# Side-chain swaps in a nanobody modelled against a MarR family regulator

A proline at the start of a helix marked the site studied here, on a MarR family winged helix-turn-helix transcriptional regulator from an unclassified Streptomyces. The site also took in a proline-rich loop, two strands and part of another helix. The binder was a 115-residue nanobody. All structures and binding effects were computed, and none was measured in a laboratory.

Target sequence: MASYALLNQALADRLGLHPTDLQCLNLLTLEPGPVTTGRIAELTGLTAGSATRLVDRLERAGYVVRARDAGDRRLVLVAPVPERIAEVARVWERVGSGWFALFDDLDDRELAL

Starting nanobody: QVQLQESGGGLVQAGGSLRLSCAVSGITFPINAEYWYRQAPGKQRELVAIIYRDGSKIYADSAKGRFTISRDNTKNTVYLQMDNLKPEDTAVYYCNAAIGYRSYWGQGTQVTVSS

Here is the predicted structure of the unmutated complex.
Amino acid sequence: MASYALLNQALADRLGLHPTDLQCLNLLTLEPGPVTTGRIAELTGLTAGSATRLVDRLERAGYVVRARDAGDRRLVLVAPVPERIAEVARVWERVGSGWFALFDDLDDRELAL
Amino acid sequence: QVQLQESGGGLVQAGGSLRLSCAVSGITFPINAEYWYRQAPGKQRELVAIIYRDGSKIYADSAKGRFTISRDNTKNTVYLQMDNLKPEDTAVYYCNAAIGYRSYWGQGTQVTVSS
């Protein structure tokens, strides 16, 4: 039986991301502004080291940027890249519509959908 | 229907200044962030600056110290003040508004910096 976790894993695999990477991107999109890596650790329940590695992955893949705060240059912030986030949302809509109990066993090209 | 319209581009000599504006209309939901991008001939579009709903600002390295993003919420307008312009700043400048998971683009305004 398909579950949210299985669908989230399938989406992560299509994008070359970890499931927690997608969770982080969703959280960042909902925040009213960019956040520190420490805030990301709080929001995701990760250790500081795991949050740093997560941000490194997302930055390498082009989903986030690191930059210093305009007011406090010692403060490093993580911000989502909106076109990359919109791309994820479009893929999620395509994968997550309707009933997908067996999709993890099939080649995407073979699903005439 | 969300629409973005850039203005304020033009021809300027190196060392000069321009102020770009991006007026946003048709908004029914809060804007999460507003962006300035630019695209030079033969290059990929690149980020210049971001302003978030909470007022936080982020600048690309190429823009730091020379460009300032700001917003007037009463006019739903975002600005990019560009100072000490250089020939490599020549590009079409685009604004973008992120509203939820959607991204909306303006049509762009040309900035040309002559040496």

Numbering ran sequentially along each chain, without an antibody scheme. Initially, the binder's CDR1 met target T29, P80 and the helix-opening P82, while CDR2 lay against target P32, G33 and P34 and the neighbouring strands. Each candidate added one swap to the best design so far.

## Y52F

With Y52F, the binder ranked above the starting design in predicted binding. The CDR2 tyrosine had packed against target G33, P34, A79 and P80, and phenylalanine retained all but P80. The contacts did not explain the gain, although shedding a hydroxyl with no hydrogen bond to the target may have suited this nonpolar patch. The swap was carried forward.

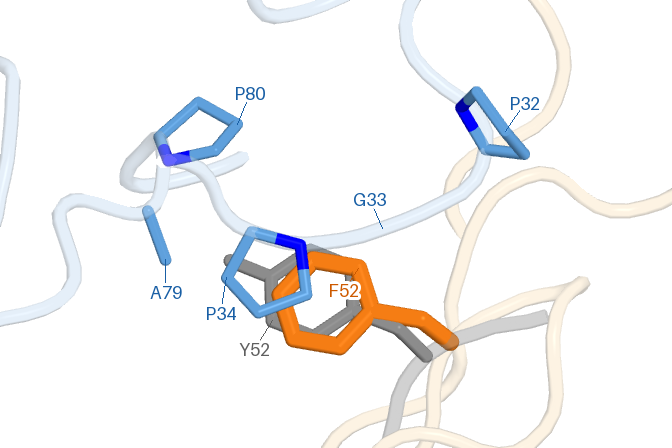
Y52F near target P32, G33, P34, A79 and P80, with the old side chain gray, the new one orange and target residues blue. Dashes in these pictures mark polar contacts in a single prediction; the description keeps to bonds found in a majority of the models.

## I50V

I50V made the nanobody a looser binder in the model than the best design so far. In CDR2, isoleucine had grazed target A79, whereas the shorter valine made no lasting contact. Even this marginal nonpolar contact may have been useful, and I50 was retained.

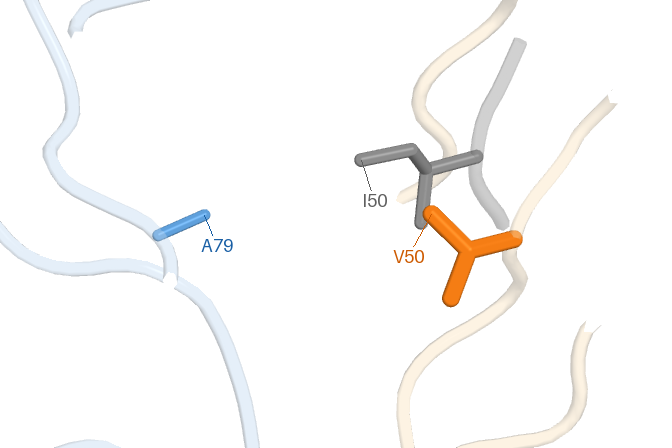
I50V beside target A79.

## N32L

With N32L, the binder was predicted to hold the target far less firmly. The CDR1 asparagine only brushed target T29 and P32 in the best design so far, but had hydrogen-bonded to the T29 backbone at the start. Leucine, which cannot form that bond, yielded no reliable pose, so the cause remained uncertain.

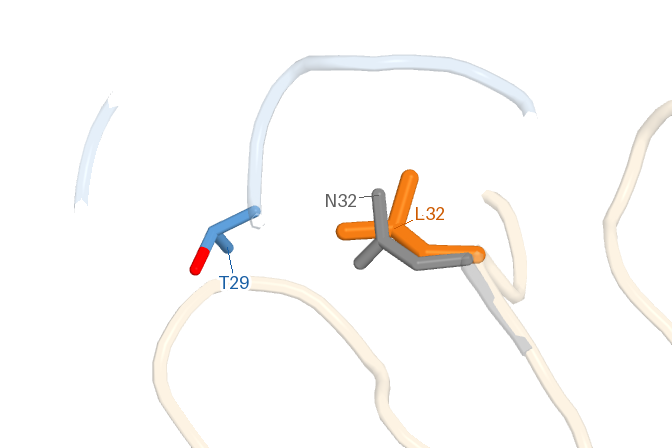
N32L near target T29, with the variant overlaid on the earlier design's pose.

## Y35W

Y35W severely impaired the binder's predicted engagement. Tyrosine at this CDR1 position had hydrogen-bonded to the backbone of target P80 and packed against P82. The tryptophan candidate could not be placed with confidence, perhaps because its bulkier ring carries its hydrogen-bond donor in a different place.

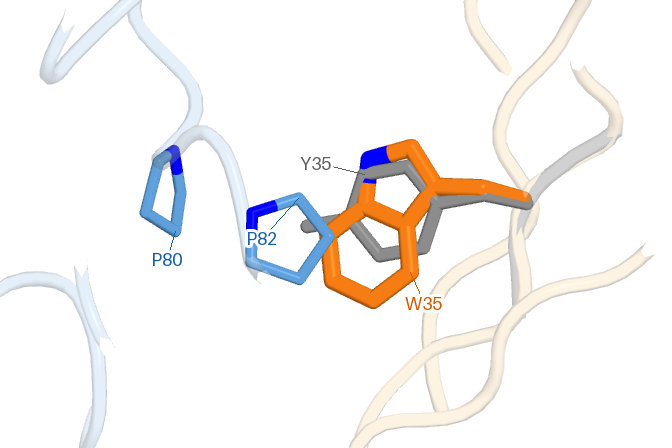
Y35W near target P80 and P82, with the variant overlaid on the earlier design's pose.

## N32R

Once N32R was introduced, the nanobody became a weaker binder in the model. Arginine grazed target T29 and I85, where asparagine had grazed T29 and P32. Binder R53 lost its backbone hydrogen bond to target P32, and binder Y101 lost its hydrogen bond and packing with target N26. Together with N32L, this suggested that the position suited a compact polar residue.

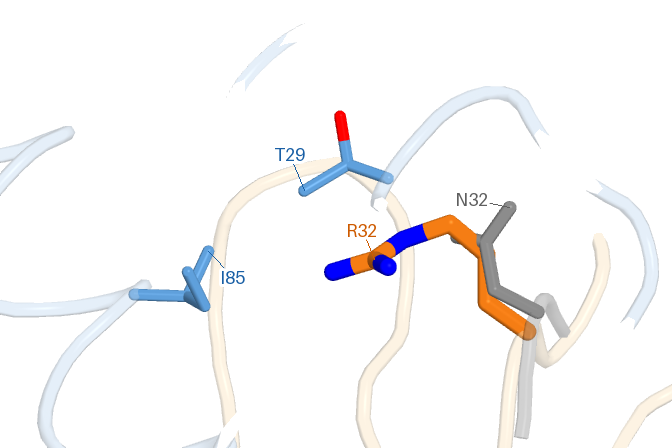
N32R beside target T29 and I85.

## Y35F

Y35F placed the binder far below the best design so far in predicted binding, and no dependable pose emerged. Phenylalanine preserved the ring that had rested on target P82 but lacked the hydroxyl. This implicated the hydrogen bond to the target's P80 backbone.

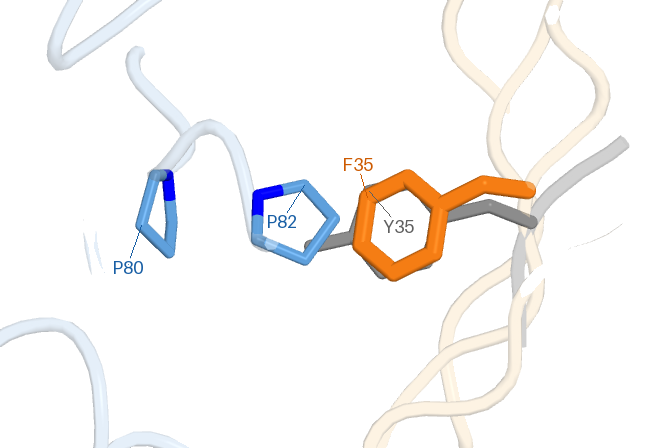
Y35F near target P80 and P82.

## Y101W

Y101W made the nanobody a tighter binder by prediction. The CDR3 tyrosine had packed against target N26 and T29 and hydrogen-bonded to N26. Tryptophan kept these contacts and also reached target L25, I85 and V88, while binder Y37 gained packing on target P82. The larger ring probably filled the hydrophobic space between the helices better. This swap joined Y52F in the best design so far.

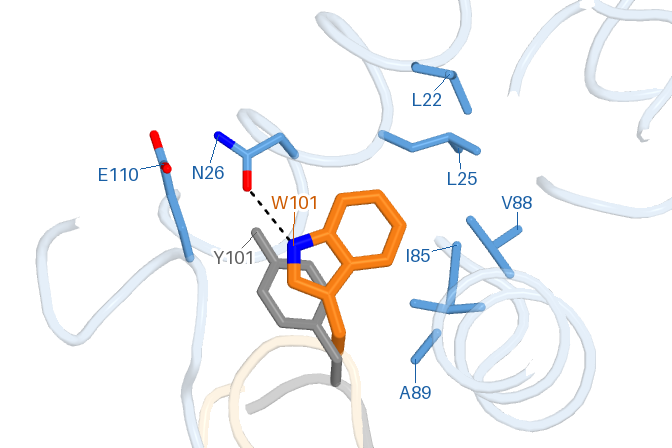
Y101W among target L22, L25, N26, I85, V88 and A89.

## G100L

With G100L, the modelled binder held the target much less firmly. The CDR3 glycine had just touched target T29, and leucine added only a glancing contact with L30. Binder N32, whose hydrogen bond to the target's T29 backbone had returned, switched to the backbone of E31. The side chain may have crowded the interface or restricted a loop shape that glycine allowed.

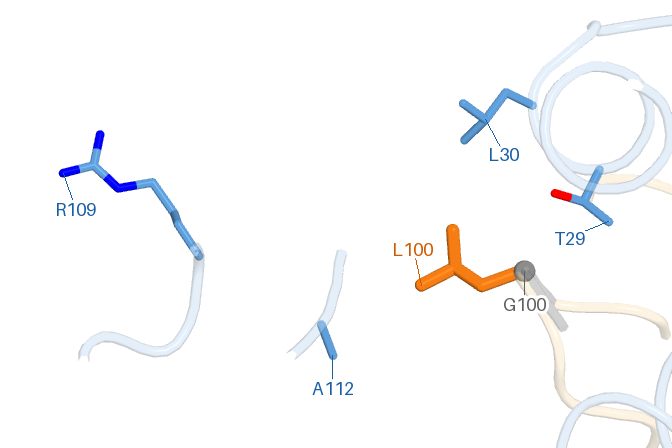
G100L with target T29, L30, R109 and A112.

## Y35V

When the binder took on Y35V, its computed engagement was greatly impaired. Valine still packed against target P82 but lost the hydrogen bond to P80, and the pose shifted. Binder Y37 and N96 left target P82, and binder N32 lost its bond to target T29. New packing by binder A98 on target P82 and binder W105 on target E83 evidently did not compensate.

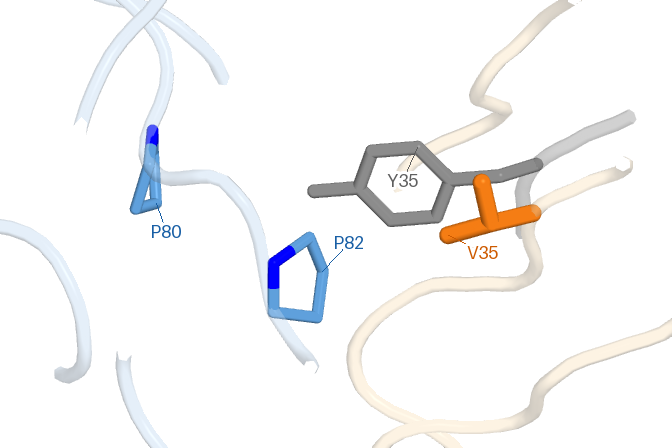
Y35V beside target P80 and P82.

## S56Q

After S56Q, the nanobody was predicted to bind neither more tightly nor more weakly. Serine and glutamine both packed against target P34 from CDR2, so the longer side chain appeared to add nothing. S56 was retained.

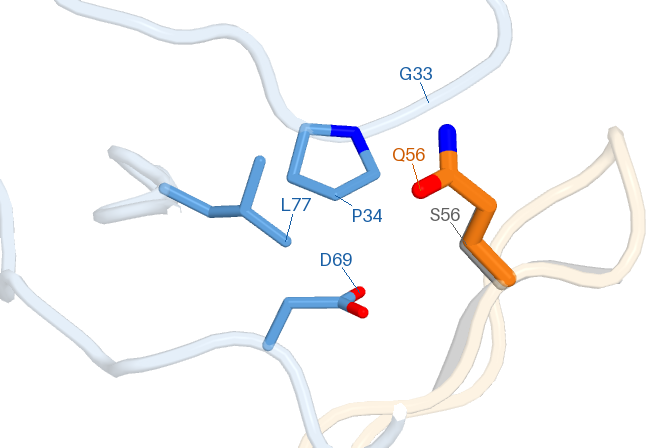
S56Q near target G33, P34, D69 and L77.

## R102I

With R102I, the binder ranked below the best design so far in predicted affinity. The CDR3 arginine had formed a salt bridge with target E93, while isoleucine found no stable contact. Loss of the charge pair was the likely cause.

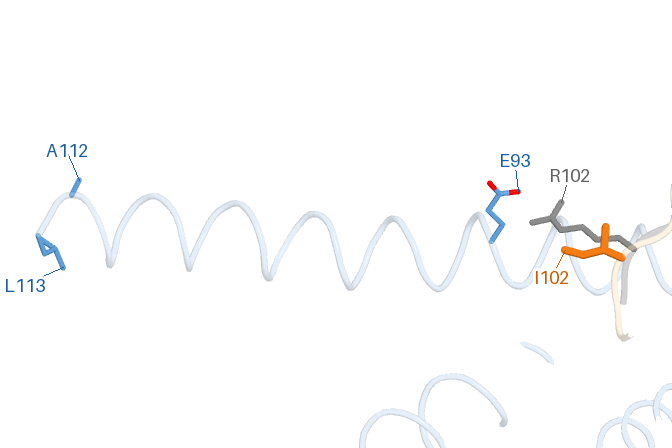
R102I with target E93, A112 and L113.

## Y35L

Y35L made the nanobody a far looser binder in the calculations, which gave no trustworthy pose. Leucine offered nonpolar bulk of the kind that might suit target P82 but, like phenylalanine and valine, had no donor for the target's P80 backbone.

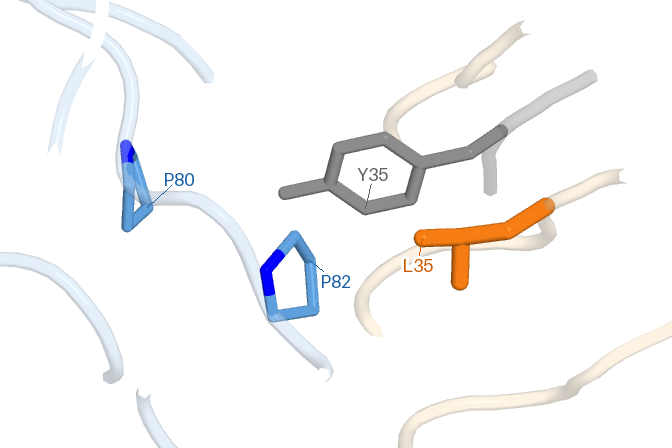
Y35L near target P80 and P82.

## W101H

With W101H, the binder's expected hold on the target was much less firm. Histidine packed only against target N26, giving up the hydrogen bond to it and the contacts with L25, T29, I85 and V88. The order of tryptophan, then tyrosine, then histidine suggested that this space rewarded a large hydrophobic ring.

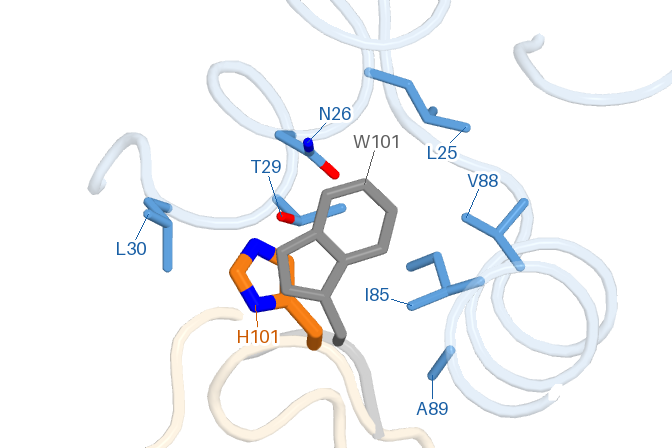
W101H among target L25, N26, T29, L30, I85, V88 and A89.

## Y35K

Y35K sharply impaired modelled engagement and left the pose unresolved. Lysine can donate hydrogen bonds, but its flexible, charged chain was probably a poor substitute for a ring that lay on target P82 and directed a hydroxyl at P80.

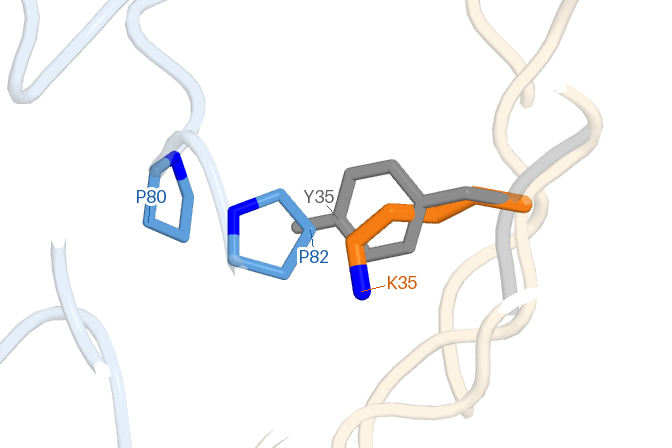
Y35K near target P80 and P82, with the variant overlaid on the earlier design's pose.

## D54M

Once D54M was introduced, the nanobody became a much weaker binder by prediction. Methionine kept the aspartate's packing and backbone hydrogen bond with target P32, but neighbouring binder R53 lost its own backbone bond to P32. Aspartate often stabilises turns and may have held CDR2 in shape, although the contacts did not establish this.

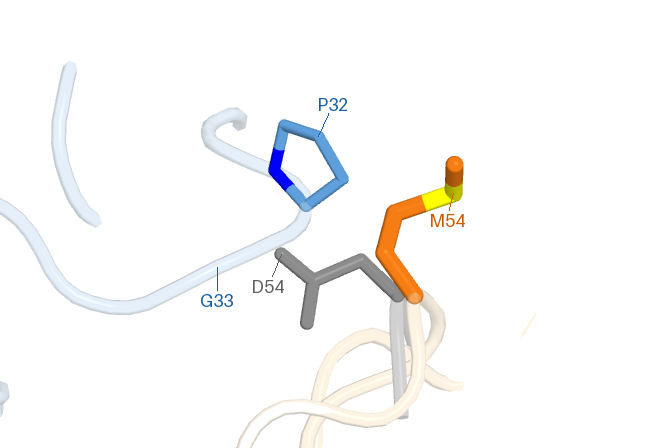
D54M beside target P32 and G33.

## F52P

With F52P, the binder fell well below the best design so far in computed binding. Phenylalanine had covered target G33 and P34, whereas the proline candidate had no credible pose. Proline removed the aromatic surface favoured here and may also have distorted the CDR2 backbone.

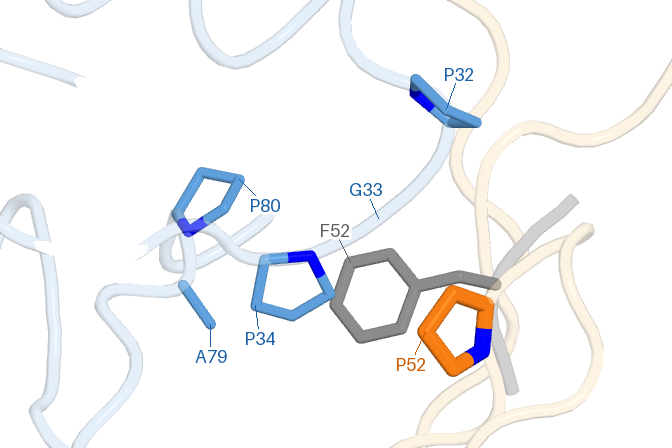
F52P near target P32, G33, P34, A79 and P80.

## A98L

A98L made the nanobody a tighter binder in the model. The CDR3 alanine had scarcely reached target P82, but leucine packed against P80, P82 and I85. Binder W105 also gained packing on target E83. Leucine probably filled a nonpolar gap, and it was carried forward with Y52F/Y101W.

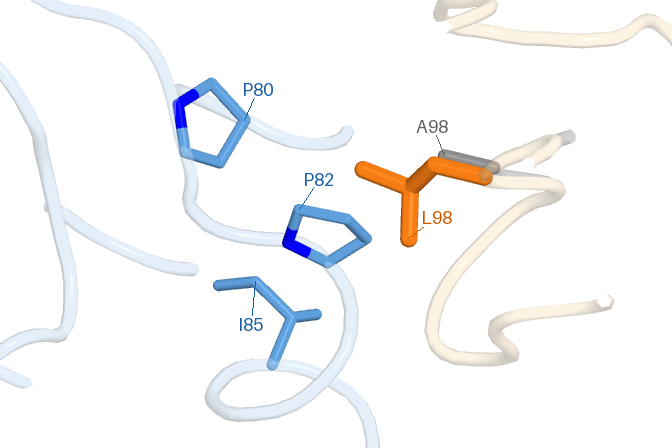
A98L beside target P80, P82 and I85.

## Y35T

With Y35T, the binder was predicted to grip the target far less firmly. Threonine lost the hydrogen bond to target P80 and only skimmed P82. As with valine, binder Y37 and N96 lost target P82, and binder N32 lost its bond to target T29. A hydroxyl apparently needed the reach of the tyrosine ring.

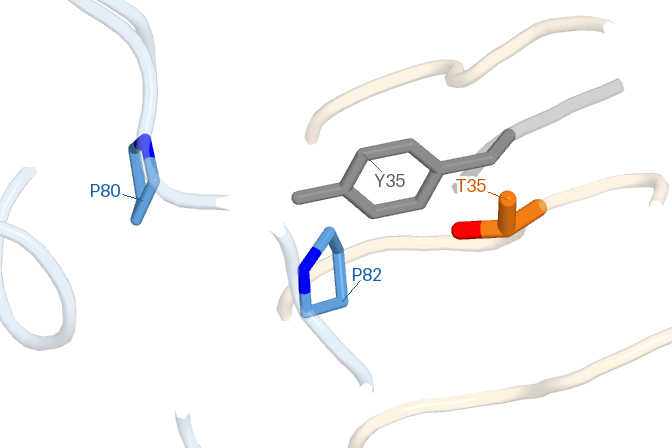
Y35T beside target P80 and P82.

## S56R

S56R left the binder's predicted engagement about the same. Arginine kept serine's packing on target P34 and added a salt bridge with target D69. Binder F52 gained contact with target P80, and binder K57 and Y59 with target A70. These additions did not explain the unchanged result, and S56 stayed.

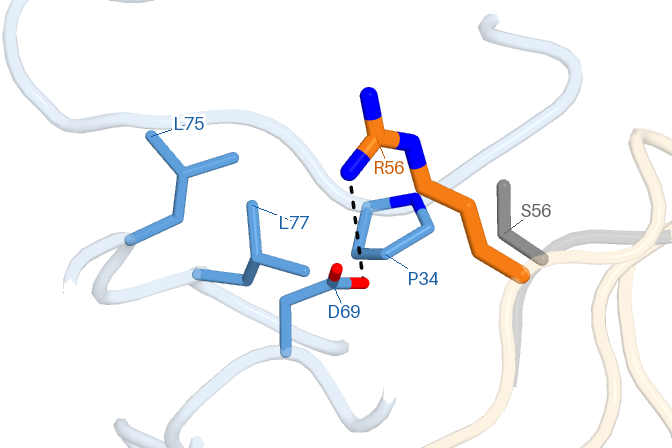
S56R near target P34, D69, L75 and L77.

## The resulting design

The best design overall carried Y52F/A98L/Y101W. It ranked far above the starting nanobody in predicted binding, and its interface was modelled with confidence.

Final nanobody: QVQLQESGGGLVQAGGSLRLSCAVSGITFPINAEYWYRQAPGKQRELVAIIFRDGSKIYADSAKGRFTISRDNTKNTVYLQMDNLKPEDTAVYYCNALIGWRSYWGQGTQVTVSS

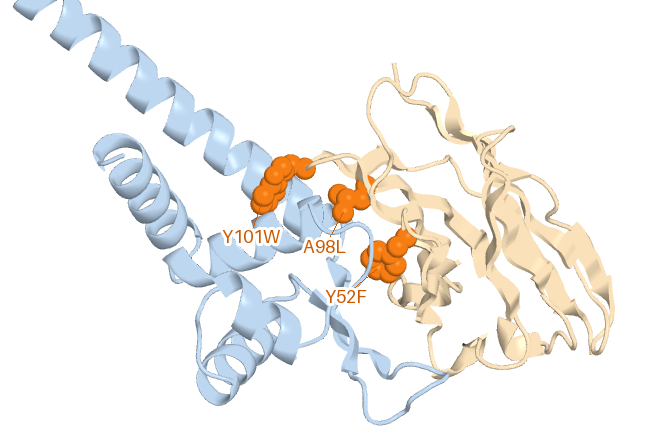
The whole final complex, with the target pale blue, the binder pale orange and the side chains that differ from the start as orange spheres.

## What the predictions favoured

At the centre of the site, the predictions favoured tyrosine at binder position 35, hydrogen-bonded to the target's P80 backbone and packed against P82. Every replacement tried fared far worse. In CDR3, they favoured leucine at 98 against target P80, P82 and I85, tryptophan at 101 against target L25, N26, T29, I85 and V88, and a positive charge at 102 opposite target E93.

In CDR2, the preferred residues were phenylalanine at 52 over target G33 and P34, isoleucine at 50, and aspartate at 54, which shared backbone bonding to target P32 with binder R53. Position 56 tolerated serine, glutamine or arginine without clear benefit from any.

Near target T29, the predictions favoured compact residues, with asparagine at binder 32 and glycine at 100. They argued against added bulk at those positions, a small ring at 101, proline at 52, methionine at 54 and removal of the charge at 102.